Nanobody edits at a site on SecB

This site on the protein-export protein SecB from Caproiciproducens galactitolivorans poses a problem of mixed chemistry. Its strands and helices place charged side chains beside hydrophobic ones, and a binder has to accommodate both. All structures and binding effects described here are computed predictions; none has been measured.

The target sequence: MKINNQITADIQFIGSCIQRTKISNNIIRLDDDAVREFGIDIDVPEIERNESLALIGIVNLGIIVNVKDKKNNKKTKIDILIQGCFSSANPELSEDKFKAMLYINGGSALYSIARSFICNISANIYESGKLLLPMINIIEFIKEKIKEEKQAKPKAASEQLDKTTKNN

The starting nanobody (VHH): QVQLVESGGGLVRTGGSLRLSCAASGSAVATFPMKWYRQAPGLQREWIATIPRVMSARYASSVEGRFTGSRENEETVYLYLNNLEPEDTAVYYCEVFDFLSAKTYWGQGTQVTVSS

Predicted complex (target, then binder):
């Protein structure tokens, strides 16, 4: 089957650039039970219409990965910023809907790139073991964050603010 | 539905400081990046800061080093305006884009006036 317009998506990936990679590591051998945490941010700094009236959008995806070895308190931190460019030639697509697709579809595409990159570099960071981040659904990730927030909405954060104590 | 309320604006002399806040209803602040914009009289609205959830804040070159954004808690974001100059006189807005509904939300704005 040849690739044609009937099977391609309304949003197309033009390219990406890894703008920042910071790695700090003190773990030699990555244990299976090491504590692994990660966070992501997705941002759309600009959308514009080019000379052919196609929409062009920029997506920034930031990922922080923290790993802690339970036995010796040694740590790994990985901080990556990826910028991607996406387009749509669909004249029926509104700018707001395009922006939503940039967050969801663009964010997912860049996350997959970052996930592969982290897996590759972790093979050189550790003498043994590797970091393979889970595949995620951006919509479900946000739904779980909202649900998690309501359950864990702690008095501690509000209480700290009310007491005006910065260093506690 | 997302509601945003800015506060903390006022009249200040050159070299002075202010702290702006943006309070969001519900959990919008914790879920989506918060952005700060300003609009001086007769000019277009200008992006000045982005306060992500986990990454470091980003700033426009015109304010970098003088303005500092931070997340107070799940519902409130601050913008610290230091070493203010008359050119910083503007209405300051916070903005959230909800990509699930594809809608942009703005606060009402808070006026900052810097006198000589």
């Amino acid at each position: 089957m040849k690739i044609n317009n009937q099977i391609t998506a309304d949003i197309q990936f033009i390219g990406s650039c890894i703008q920042r990679t910071k790695i700090s590591n003190n773990i030699i051998r990555l244990d299976d039970d090491a504590v692994r945490e990660f966070g992501i941010d997705i941002d759309v700094p600009e959308i514009e219409r080019n000379e052919s009236l196609a929409l062009i959008g920029i997506v920034n995806l930031g990922i922080i990965v923290n790993v802690k070895d339970k036995k010796n308190n040694k740590k790994t931190k990985i901080d990556i910023l990826i910028q991607g460019c996406f387009s749509s030639a669909n004249p029926e697509l509104s700018e707001d809907k395009f922006k939503a697709m940039l967050y969801i579809n663009g964010g997912s595409a860049l996350y997959s790139i970052a996930r592969s990159f982290i897996c590759n570099i972790s093979a050189n960071i550790y003498e043994s073991g590797k970091l393979l981040l889970p595949m995620i659904n951006i919509i479900e990730f946000i739904k779980e964050k909202i649900k998690e927030e309501k359950q864990a909405k702690p008095k501690a954060a509000s209480e700290q603010l009310d007491k005006t104590t910065k260093n506690n | 539905q997302v509601q945003l309320v800015e506060s903390g604006g006022g009249l200040v002399r050159t070299g002075g400081s202010l702290r702006l806040s943006c309070a969001a209803s519900g959990s919008a602040v914790a879920t989506f990046p918060m952005k700060w914009y300003r609009q001086a009289p007769g000019l277009q609205r200008e992006w000045i800061a982005t306060i992500p959830r986990v990454m470091s804040a980003r700033y426009a070159s015109s304010v970098e080093g003088r303005f500092t954004g931070s997340r107070e808690n799940e519902e409130t974001v601050y913008l610290y305006l230091n070493n203010l100059e008359p050119e910083d006189t503007a209405v300051y807005y916070c903005e959230v884009f909800d990509f699930l509904s594809a809608k942009t939300y703005w606060g009402q704005g808070t006026q900052v006036t810097v006198s000589s």

Numbering runs sequentially along each chain and follows no antibody scheme. Every edit is in the binder.

1. What does Met55Tyr + Thr104Ser do to the starting design? The pair is predicted to be tolerated, with no clear gain, so the start remains the running best. In CDR2, Met55 makes a backbone hydrogen bond to target Asp41 and rests against Asp41, Gly62 and Ile64. In a different pose, tyrosine reaches further target residues, including Asp43, Asn60 and Leu81, and hydrogen-bonds to the Leu61 backbone, perhaps offsetting the lost bond. In CDR3, Ser104 gives up a faint contact with target Lys99.

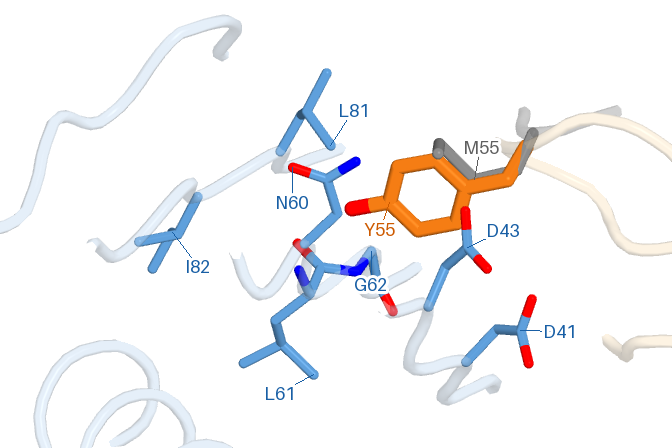
Met55Tyr near target Asp41, Leu61 and Leu81, with the old binder laid onto the new pose, the old side chain gray, the new one orange and target residues blue. Only one of the repeated predictions is pictured each time, with dashes for its possible hydrogen bonds; the text counts only contacts that most of the models share.

2. How does Thr31Ser + Thr50Asp compare with the running best? It gives a predicted loss. Thr31 in CDR1 lies against target Ile146, while Thr50 in CDR2 grazes target Asp43. The variant has no reliable pose, but serine removes a methyl group from a hydrophobic contact, and aspartate may repel Asp43.

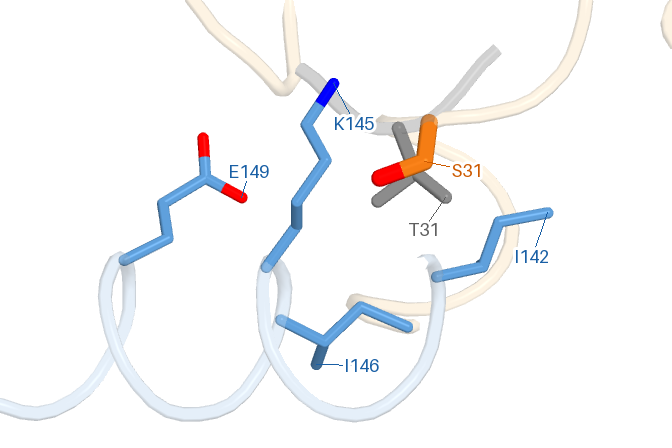
Thr31Ser beside target Ile142, Lys145 and Ile146.

3. What follows from Pro33Phe + Met55Thr? The pair is computed to be strongly unfavorable. Pro33 in CDR1 only brushes target Ile42, and Met55 spans target Asp41, Gly62 and Ile64. Phenylalanine may crowd the strand, or short, branched threonine may lack methionine's reach. The model cannot place this design with confidence, and neither edit is isolated.

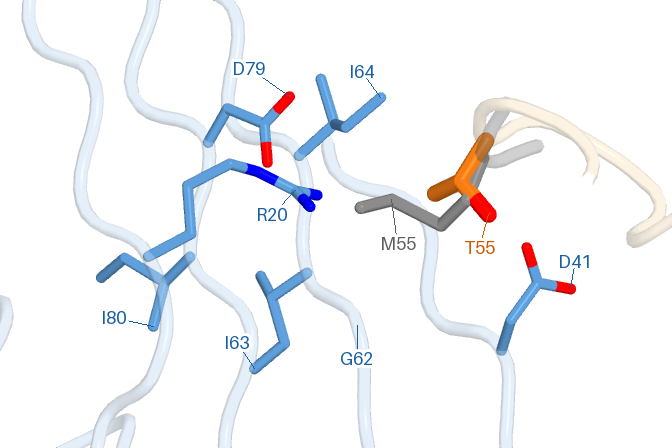
Met55Thr, overlaid on the earlier pose, near target Asp41, Gly62 and Ile64.

4. How does Lys35Asn + Ala102Lys fare? A large loss is predicted. Binder Lys35 forms a salt bridge with target Asp43 and a hydrogen bond to the Val44 backbone, while Ala102 in CDR3 sits against target Asp96 and Lys97. The new contacts are uncertain, but neutral asparagine cannot keep a salt bridge, and a long, positive side chain may fit poorly beside Lys97.

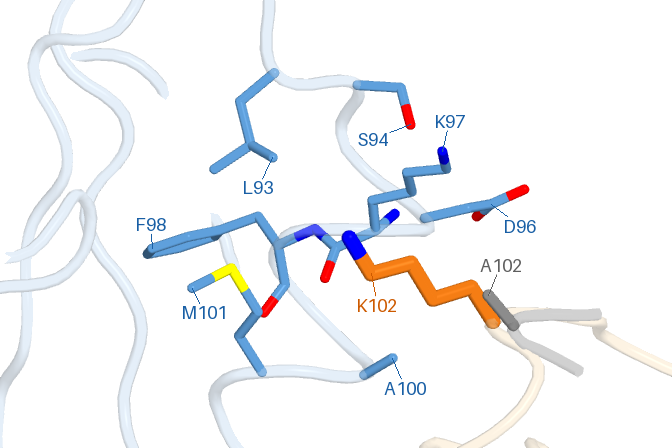
Ala102Lys, overlaid on the earlier pose, near target Asp96 and Lys97.

5. What about Lys35Arg + Ala102Met at the same positions? This design is predicted to be damaging, and no dependable pose emerges. Arginine keeps the charge, but its broad guanidinium group may not reproduce lysine's geometry at target Asp43 and Val44. Methionine adds bulk where alanine meets target Asp96 and Lys97. Either edit could be responsible.

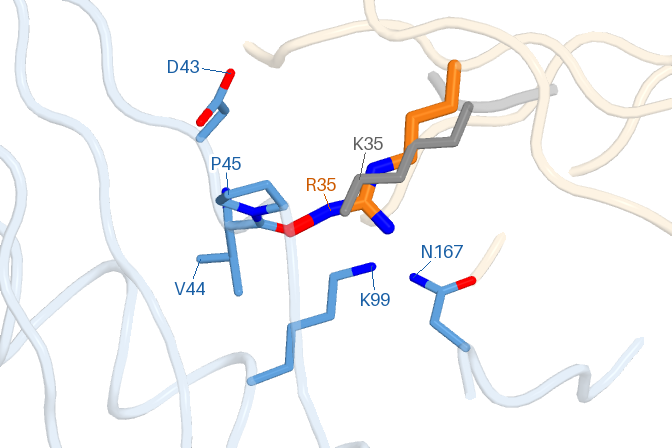
Lys35Arg beside target Asp43, Val44 and Pro45.

6. What is the effect of Pro52Ala + Phe97Leu? Predicted binding is essentially unchanged, and the edits are not kept. Pro52 leans on target Asp41, which alanine hardly reaches. Phe97 in CDR3 covers target Lys99, Ala100 and Tyr103, whereas leucine finds no steady partner. The binder takes a different pose, and these contacts do not explain why it holds level.

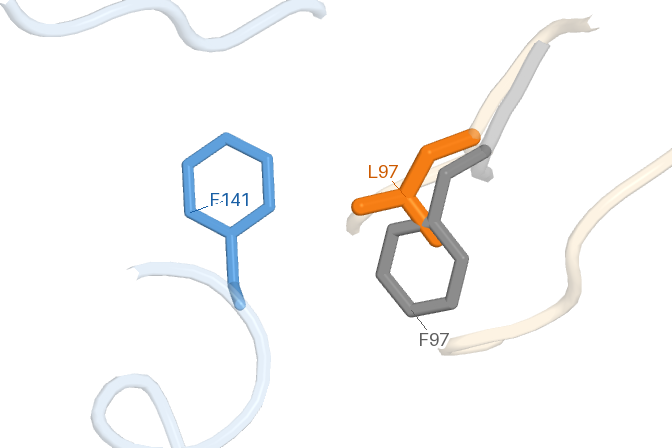
Phe97Leu with target Phe141, the old binder laid onto the new pose.

7. What does Met55Phe do alone? It is computed to be unfavorable. Methionine's fit against target Asp41, Gly62 and Ile64 gives way to an uncertain pose. A rigid ring may suit this surface less well than a flexible chain. The tyrosine of design 1 may compensate through its hydroxyl, although that design carries a second edit.

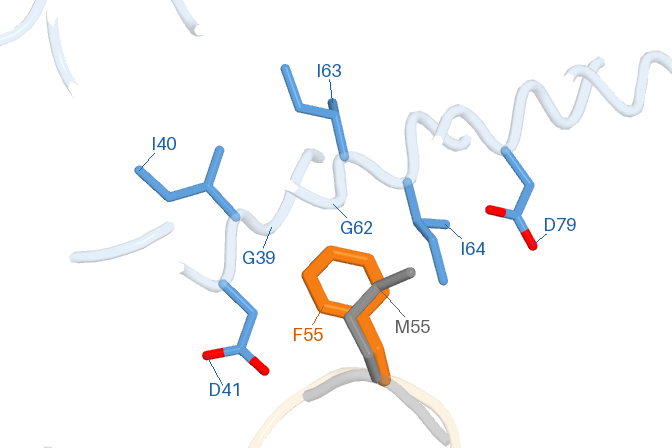
Met55Phe beside target Asp41, Gly62 and Ile64.

8. Where does Thr50Glu leave the binder? The result is a predicted loss. Threonine makes only slight contact with target Asp43, and the glutamate cannot be located reliably. Repulsion between neighboring carboxylates is a plausible cause, which would also fit the aspartate in design 2.

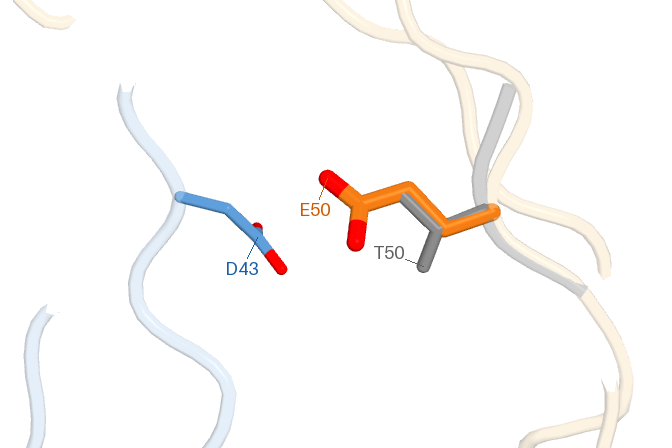
Thr50Glu, overlaid on the earlier pose, beside target Asp43.

9. How does Ser27Gly + Lys35Arg turn out? The combination is predicted to be damaging, with its pose unresolved. Ser27 in CDR1 scarcely meets target Ile146, whereas Lys35 bonds to target Asp43 and Val44. Arginine appears in design 5 too, which casts suspicion on it, but glycine could also loosen the loop.

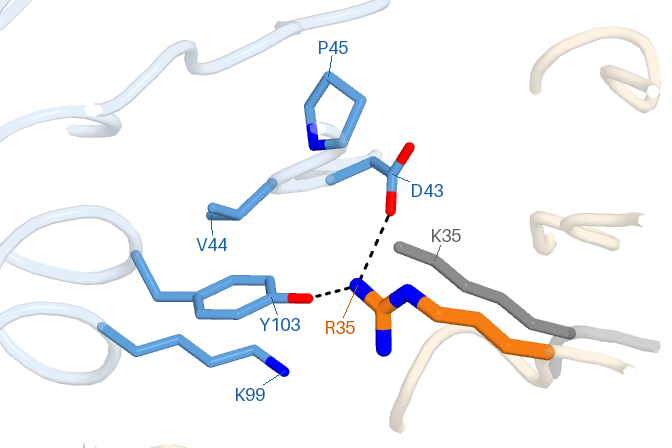
Lys35Arg with target Asp43, Val44 and Tyr103.

10. What comes of Arg53Asp + Phe99Met? The pair is computed to be about neutral, so the start is still the running best. Asp53 keeps arginine's backbone hydrogen bond to target Asp41 and adds a salt bridge to target Lys145, but brings a like charge close to Asp41. Phe99 touches target Ala100, Tyr103, Ile104 and Ile142; methionine retains only Tyr103 and Ile142. The pose shifts, and the gains and losses may cancel.

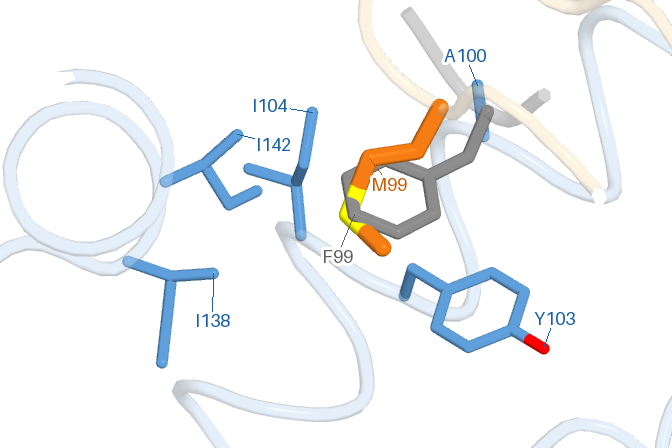
Phe99Met among target Ala100, Tyr103, Ile104 and Ile142.

11. What happens with Phe97Leu + Phe99Pro? A loss is predicted. The edits remove two CDR3 rings that together cover target Lys99, Ala100, Tyr103, Ile104 and Ile142. Reduced packing on these helices is a possible reason, though there is no trustworthy pose to confirm it.

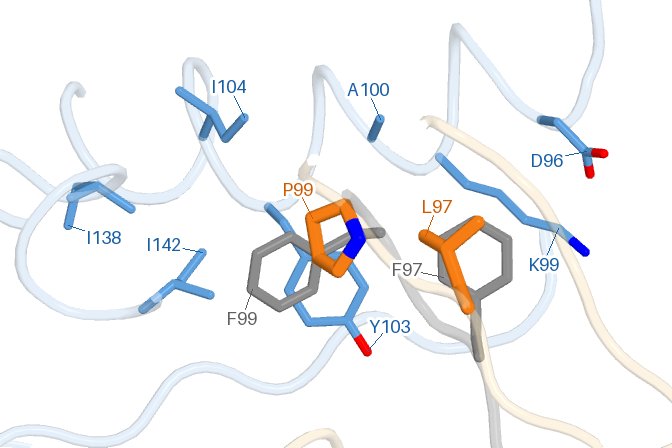
Phe97Leu + Phe99Pro near target Lys99, Ala100, Tyr103 and Ile142.

12. What does Phe99Pro do alone? It is predicted to be advantageous, and this design becomes the running best. Proline keeps the contacts with target Ala100, Tyr103 and Ile104 but gives up Ile142. As the pose shifts, binder Phe32 settles against target Tyr103 and Ile142, and binder Pro33 against Ile42, while binder Thr31 leaves Ile146 and binder Val54 leaves Gly39. The compact, rigid proline may shape CDR3 so that CDR1 can approach. Design 11 differs only by Phe97Leu, so Phe97 matters when Pro99 is present.

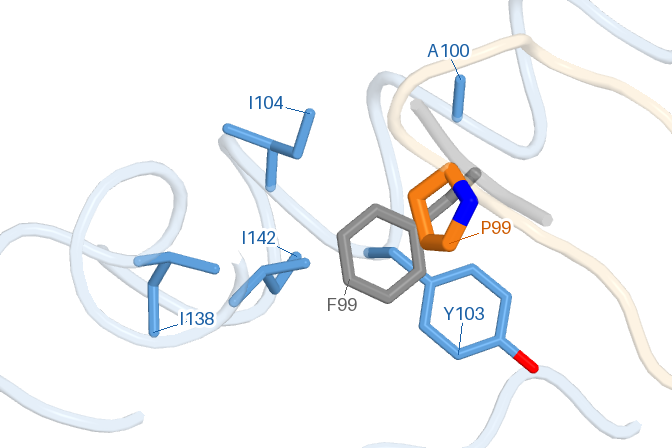
Phe99Pro among target Ala100, Tyr103, Ile104 and Ile142.

13. With Pro99 carried forward, what does Pro52Leu + Met55Gln do? It brings a large predicted gain, and both edits join the running best. Leu52 contacts target Asp41, as proline does. Gln55 preserves methionine's backbone hydrogen bond to target Asp41 and its contact with Gly62, also touches Ile64, and adds hydrogen bonds to target Arg20, Asp79 and the Ile80 backbone. An amide both donates and accepts hydrogen bonds, which probably suits this polar patch, but neither edit is tested alone. In the shifted pose, binder Val54, Leu100 and Ala102 pick up target Gly39, Lys143 and Asp96 respectively, while Pro99 loses target Ile104.

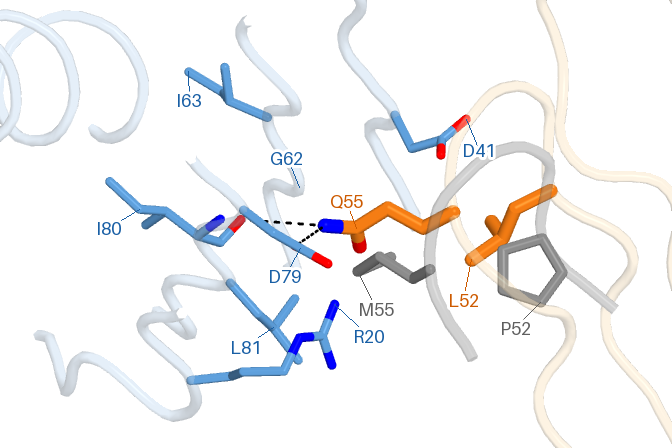
Pro52Leu + Met55Gln near target Arg20, Asp41, Asp79 and Ile80.

14. How does the running best respond to Pro33Lys? The edit is computed to be highly unfavorable. Pro33 now rests against target Asp43, so lysine might seem to offer a salt bridge, yet no convincing pose results. As with phenylalanine in design 3, a larger side chain may crowd the interface, or CDR1 may need proline's rigidity.

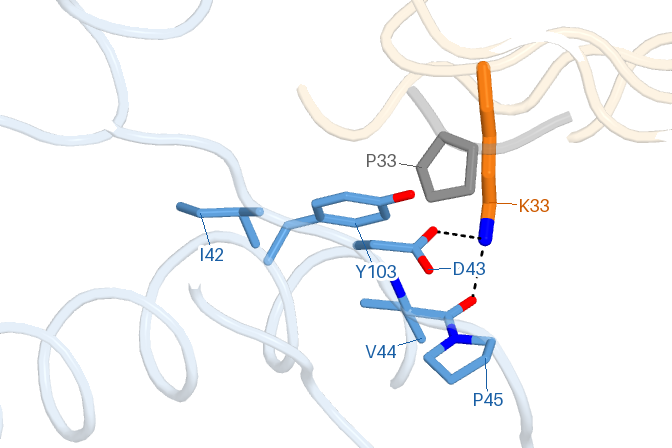
Pro33Lys beside target Ile42, Asp43 and Val44.

15. What does Phe97Trp do to the running best? It is predicted to be severely damaging. Phenylalanine fits against target Lys99, Ala100 and Tyr103, while the tryptophan design cannot be placed with confidence. The indole may be too large. Since leucine also does poorly alongside Pro99, this spot appears selective for size and shape.

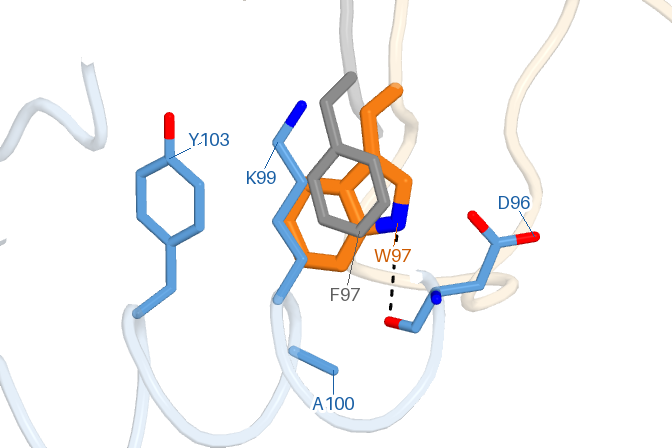
Phe97Trp beside target Lys99, Ala100 and Tyr103.

The best design overall is design 13, which carries Pro52Leu + Met55Gln + Phe99Pro. It shows a large predicted gain over the start, and its interface is modelled with confidence.

Its sequence: QVQLVESGGGLVRTGGSLRLSCAASGSAVATFPMKWYRQAPGLQREWIATILRVQSARYASSVEGRFTGSRENEETVYLYLNNLEPEDTAVYYCEVFDPLSAKTYWGQGTQVTVSS

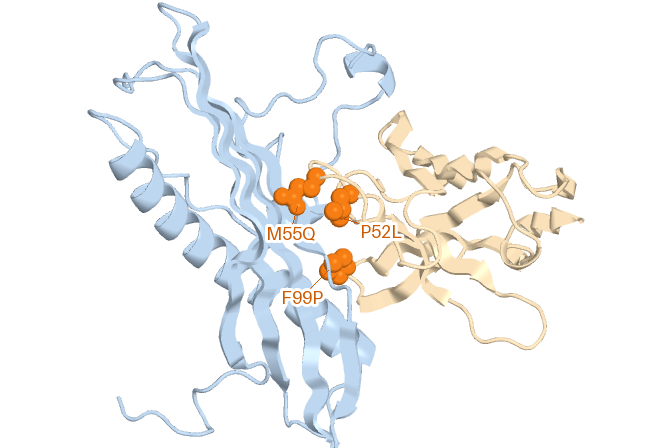
The whole final complex, with the target pale blue, the binder pale orange and the side chains that differ from the start as orange spheres.

Along the target's strands, the predictions favor backbone hydrogen bonds from binder residues 53 to 55 to target Asp41, with the flexible amide of Gln55, accompanied by Leu52, reaching target Arg20, Asp79 and Ile80. Near target Asp43 they favor a compact proline at binder position 33 and a salt-bridging lysine at 35, although Lys35 is only ever edited in pairs.

On the helices, they favor a phenyl ring at binder position 97 against target Lys99, Ala100 and Tyr103, and a small, rigid proline at 99. Binder Thr31, Phe32, Pro99 and Leu100 gather around target Ile142, and binder Glu95 pairs with target Lys99. The predictions argue against an acidic side chain at binder position 50, a large one at 33, phenylalanine at 55 and, with Pro99 in place, leucine or tryptophan at 97.